Researcher: This largely helical site mixes greasy leucines with charged and polar groups, so a binder must bury the former while finding partners for the latter. The target is a VPS28 C-terminal domain-containing protein from Enterobacterales.

Target: MTGWHLKLWRKSMLWKRERAATELGVSLRTYKSYENAKEVKRAVGLATVTLSLISMMPTLKTEQVSRERLVQLLGEMTESVNTEG

Starting nanobody, numbered sequentially: DVQLVESGGGLVQAGGSLRLSCAASGFTIGLYNTYWGRQAPGKGREWVSGIANNGDNTAYASSVKGRFTISRDNAKNTLYLQMNNLKPEDTALYYCAKLGPFPFGPRSEEGFYYWGQGTQVTVSS

Modeller: All structures and binding outcomes here are computed predictions, not measurements. Each round alters the template, the best design so far. Changed residues are the binder's; those they contact are the target's.

Researcher: What do G30L, L31V, N57L and P103S do?

Modeller: In CDR1, G30's backbone hydrogen-bonds to T59, and L31 nestles among T59, L60, V65 and L73; the others make glancing contacts. Predicted affinity decreases sharply, leaving no reliable pose. Disturbed CDR1 packing may contribute.

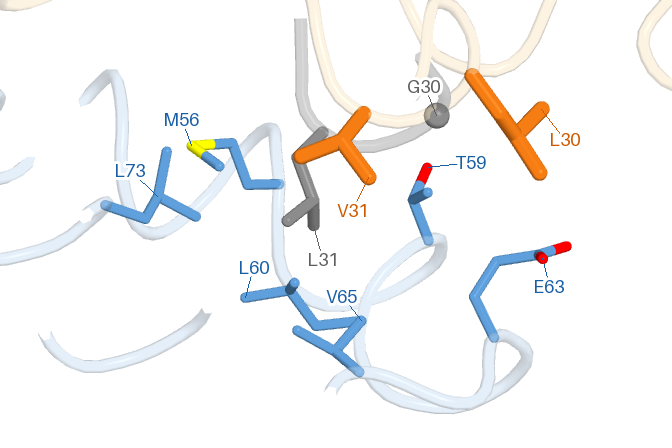
L31V and G30L near T59 and L73, with old side chains gray, new ones orange and target residues blue. Dashes in these pictures mark polar contacts in a single prediction; the text counts only contacts that most of the models share.

Researcher: And F102N with R107K, in CDR3?

Modeller: F102 rests against M1, T48 and S80; R107 has no steady partner. The pair is predicted to be harmless, and the template stays. N102 keeps only S80, suggesting the ring is dispensable.

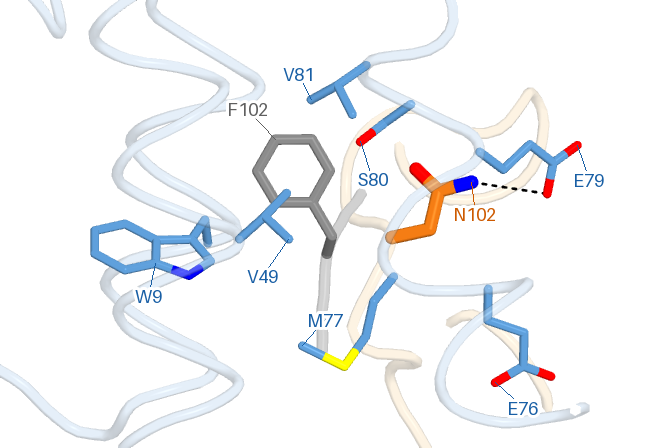
F102N near target E79 and S80.

Researcher: What about N57T, F102N, P106A and F112Y?

Modeller: Alongside F102's packing, N57 grazes the L14 region, P106 lacks a partner and F112 meets L8. Predicted affinity is essentially unchanged, although T57 now meets L14, and A106 contacts W4 and bonds to H5. Nothing carries forward.

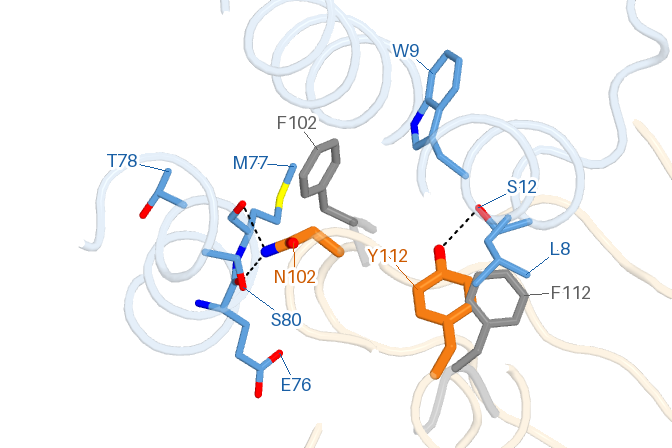
F102N and F112Y near target S80 and L8.

Researcher: Suppose F102N, P106A and F112Y accompany R107K instead?

Modeller: From the same starting contacts, predicted affinity increases greatly, making this the template. N102 hydrogen-bonds to S80, Y112 to W9's backbone, and the binder's A106 and F104 backbones to H5. These bonds plausibly seat CDR3, though no single change earns the credit.

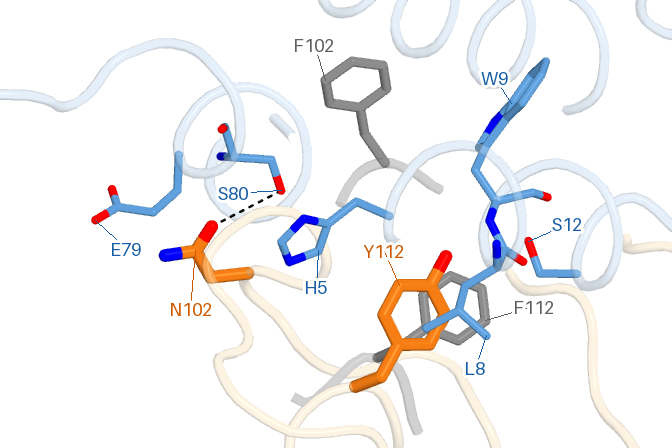
F102N and F112Y near target S80 and W9, with the old binder laid onto the new pose.

Researcher: How about Y32W, P101E, S108E and Y112F?

Modeller: Y32 contacts L73 and bonds to E76, Y112 holds L8 and W9, and the others touch little. The modelled interaction gets much weaker, with no dependable pose. Losing both tyrosine hydroxyls may matter.

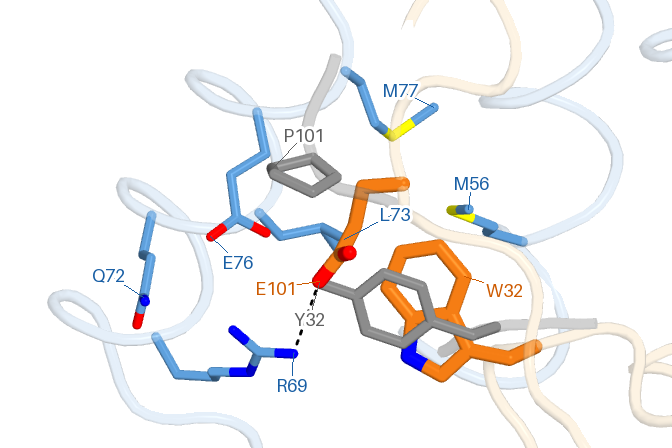
Y32W and P101E near target L73 and E76.

Researcher: And N54H, P101K, G105L and Y112W?

Modeller: N54 skims the P58 region, G105 brushes H5, P101 is unpartnered and Y112 bonds to W9. The set is predicted to diminish binding greatly. K101 and L105 gain packing, but the W9 bond and binder G26's bond to Q72 disappear, perhaps because added bulk displaces the loops.

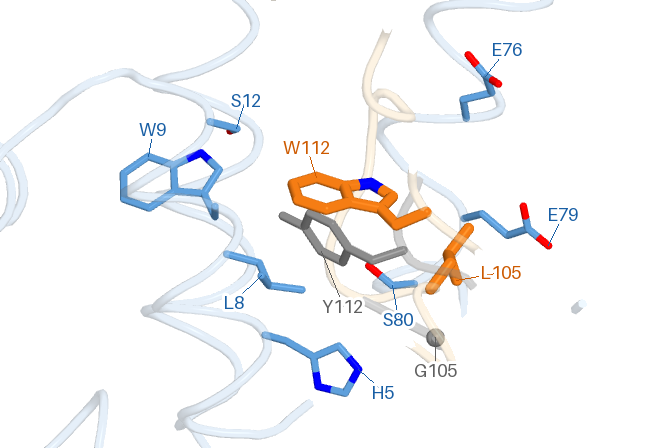
Y112W and G105L near target L8 and E79.

Researcher: What follows from Y32F and F104G?

Modeller: Y32 bonds to E76; F104 covers M1, H5, W9, S80 and V81, its backbone bonding to H5. Predicted affinity decreases. Both bonds and most of that ring's packing vanish, and any of these losses could contribute.

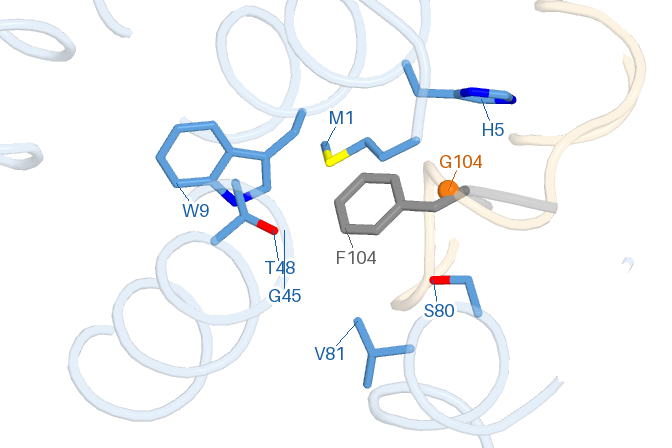
F104G near target M1, H5 and V81.

Researcher: Take G30D, Y32R, G50E and F104L.

Modeller: G30 holds T59, Y32 holds L73 and E76, G50 grazes L14, and F104 covers the H5 patch. This is predicted to be very harmful, and no credible pose emerges. Burying new charges may be costly.

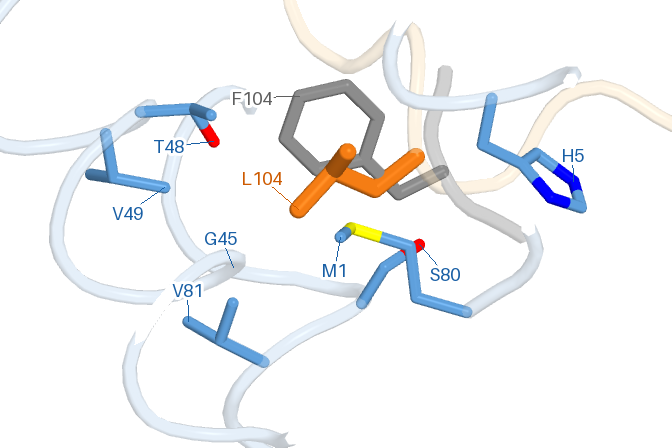
F104L near target H5 and V81.

Researcher: What about A52V and N54H, in CDR2?

Modeller: A52 lightly touches L14, and N54 the P58 region. The modelled interaction gets weaker. Both replacements pack more closely, while binder Y112 loses its W9 bond; the local contacts don't explain the decline.

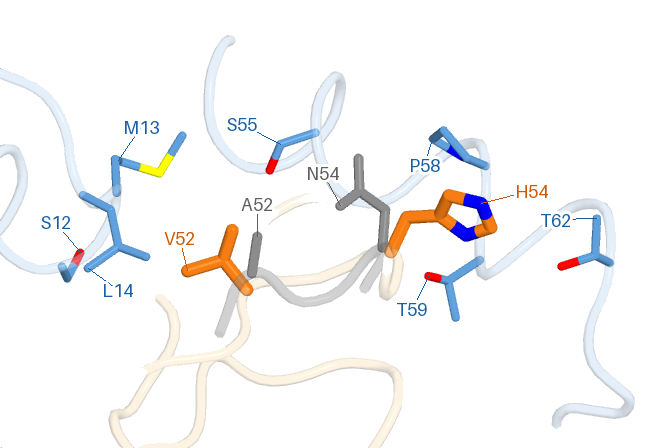
N54H and A52V near target P58 and L14.

Researcher: And G26H with P103N?

Modeller: G26's backbone bonds to Q72; P103 brushes H5 and S80. Predicted affinity decreases steeply. H26 keeps its bond and N103 reaches L8's backbone, but binder F104 and Y112 lose their hydrogen bonds. Proline's rigidity may organize CDR3.

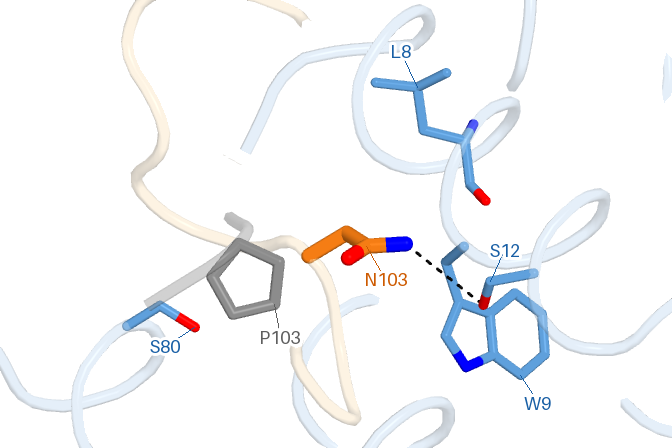
P103N near target L8 and W9.

Researcher: How do A52L and Y113W fare?

Modeller: The originals just reach L14 and L8, respectively. The modelled interaction gets far weaker. Both replacements add packing, but the pose shifts and binder G30 and Y35 lose hydrogen bonds, suggesting crowding.

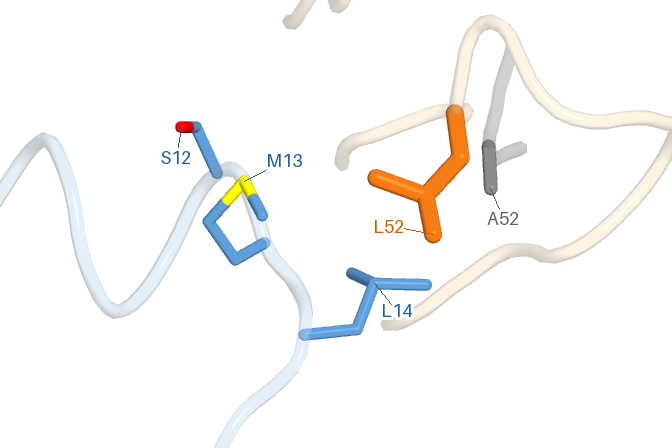
A52L near target M13 and L14.

Researcher: What of L31D and Y112L?

Modeller: L31 sits among L60, V65 and L73; Y112 holds L8 and W9. The pair is predicted to be very harmful, with no trustworthy pose. Aspartate probably suits that hydrophobic patch poorly.

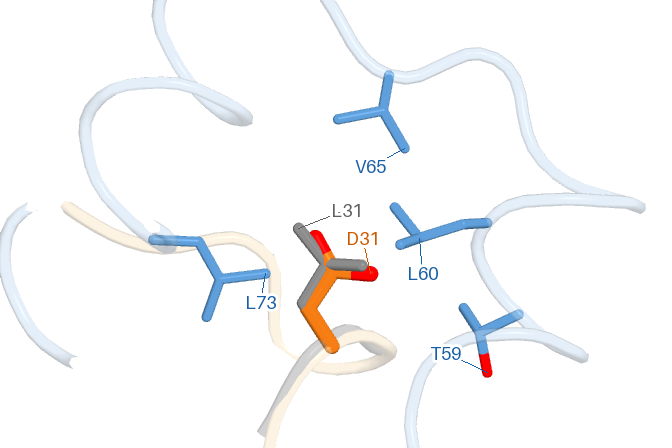
L31D near target L60 and V65, with the variant laid onto the earlier pose.

Researcher: And N57T with T58I?

Modeller: N57 grazes L14 and R19; T58 has no steady contact. Predicted affinity increases, and both join the template. T57 settles against L14, plausibly through its methyl group, while I58 stays unpartnered. N57T also appears in an earlier neutral round, so context or I58 may matter.

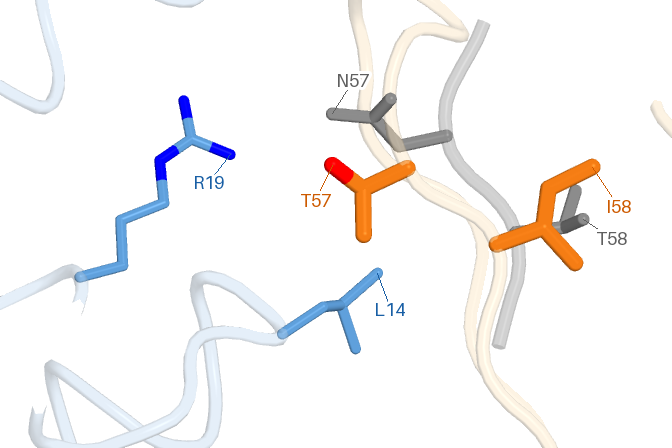
N57T and T58I near target L14 and R19.

Researcher: Consider Y35R, I51F, D56L and Y112R.

Modeller: Y35 engages S12 and L14, I51 skims L14, D56 forms a salt bridge with R19, and Y112 holds L8 and W9. These changes are predicted to diminish binding. R35 gains a bond to K11's backbone, perhaps too little to offset losing the R19 bridge and W9 bond.

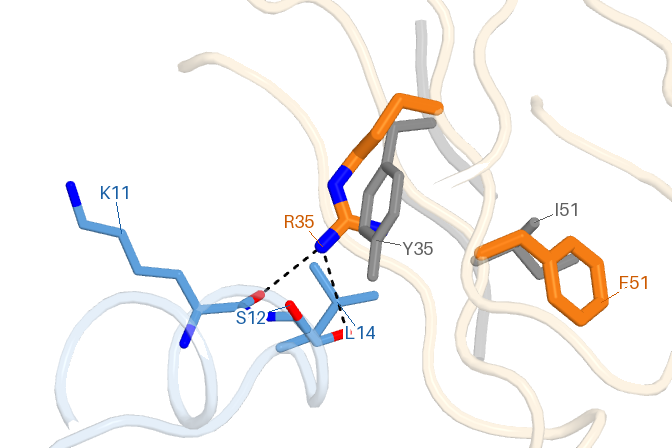
Y35R and I51F near target K11, S12 and L14.

Researcher: What about D56G with F104G?

Modeller: D56 pairs with R19, and F104 covers the H5 patch. Predicted affinity decreases greatly. The salt bridge, ring packing and backbone bond to H5 all go, probably loosening both loops.

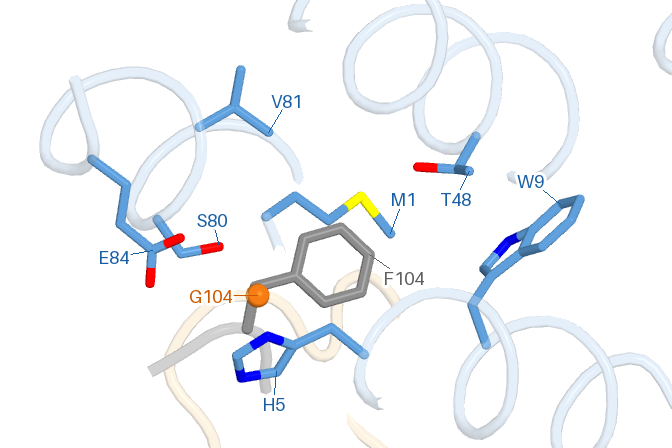
F104G near target H5, S80 and V81.

Researcher: And L31W with N54R?

Modeller: L31 occupies its hydrophobic patch; N54 contacts P58 and bonds to S55's backbone. The modelled interaction gets much weaker. W31 adds a bond to E63, but R54 loses S55, and binder G26, Y32 and N74 lose contacts. Tryptophan may crowd its neighbours.

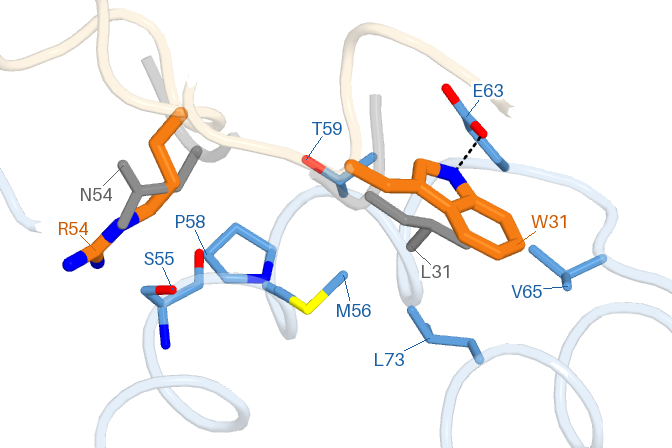
L31W and N54R near target E63 and P58.

Researcher: What happens with P103Y and S108H?

Modeller: P103 brushes H5 and S80, and S108 brushes W4. The pair is predicted to diminish binding severely. Neither replacement finds firm contact, and binder F104's bond to H5 breaks, again suggesting proline shapes the loop.

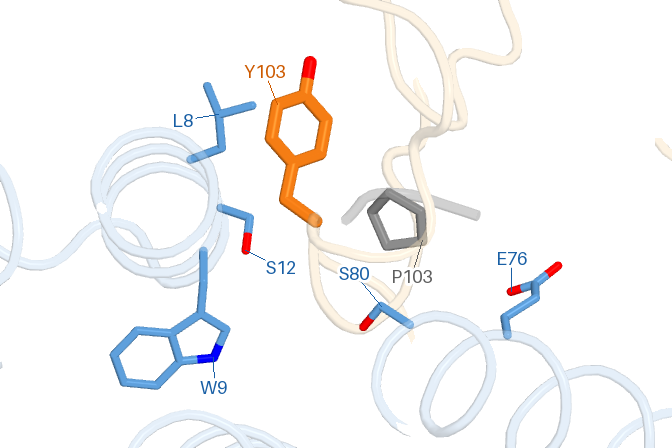
P103Y near target W9 and S80.

Researcher: Suppose F104G comes with G105K?

Modeller: F104 covers the H5 patch, which G105 only grazes. This is predicted to boost binding and becomes the template. Unlike in earlier F104G rounds, G104 keeps the backbone bond to H5. K105 merely skims H5 and E79, so it may act through loop shape or charge. Binder T57 gains a bond to R19, while Y112 loses its W9 bond.

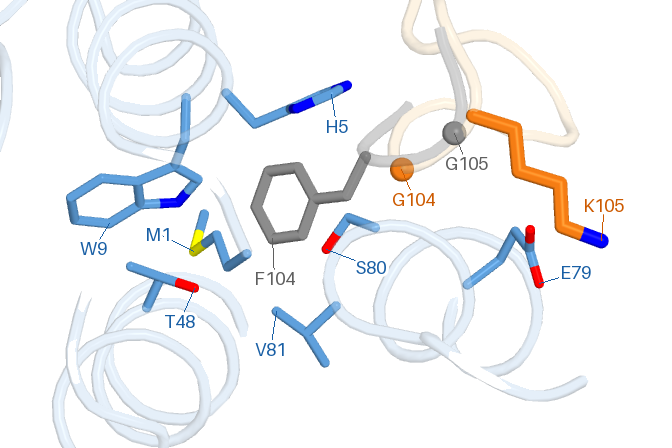
F104G and G105K near target H5 and E79.

Researcher: And L31Y with Y113H?

Modeller: L31 lies against T59, L60, V65 and L73, and Y113 against S12. Predicted affinity decreases sharply, without a reliable pose. The patch may prefer leucine's size and shape, although L31 never changes alone.

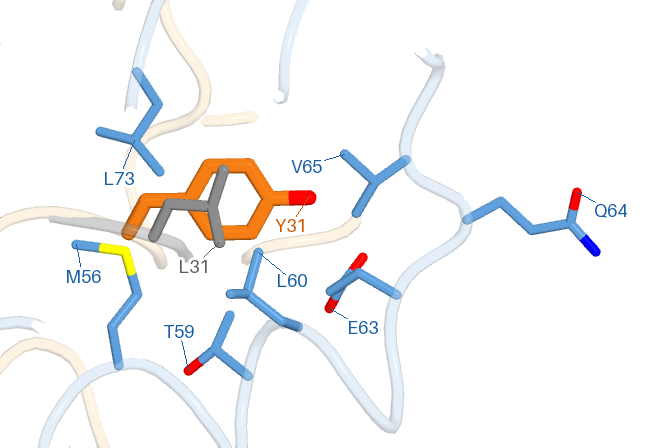
L31Y near target L60, V65 and L73.

Researcher: Which design comes out best?

Modeller: The one carrying N57T, T58I, F102N, F104G, G105K, P106A, R107K and F112Y. Its interface is confidently modelled, and its predicted affinity far exceeds the starting design's.

Sequence: DVQLVESGGGLVQAGGSLRLSCAASGFTIGLYNTYWGRQAPGKGREWVSGIANNGDTIAYASSVKGRFTISRDNAKNTLYLQMNNLKPEDTALYYCAKLGPNPGKAKSEEGYYYWGQGTQVTVSS

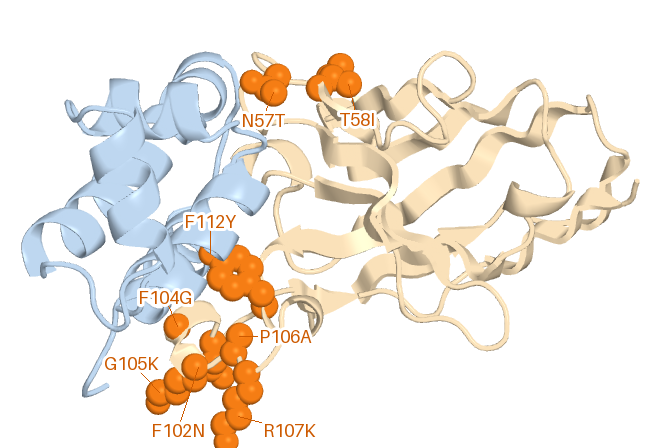
The final complex, with target pale blue, binder pale orange and side chains differing from the start as orange spheres.

Researcher: So what does this target want?

Modeller: In CDR1, the predictions favor leucine at 31 against target L60, V65 and L73, tyrosines at 32 and 35 bonding to target E76 and S12, and glycines at 26 and 30 making backbone bonds. In CDR2, they favor a small residue at 52, asparagine at 54, and aspartate at 56 with threonine at 57 facing target R19 and L14. In CDR3, they favor proline at 103, backbone bonds from 104 and 106 to target H5, and tyrosine at 112 against target L8. Binder K98 and E109 add salt bridges to target E76 and K11.

Since changes come in groups, the warnings are inferences: avoid charge or bulk at 31, larger residues at 52, and extra packing bought at the cost of backbone hydrogen bonds.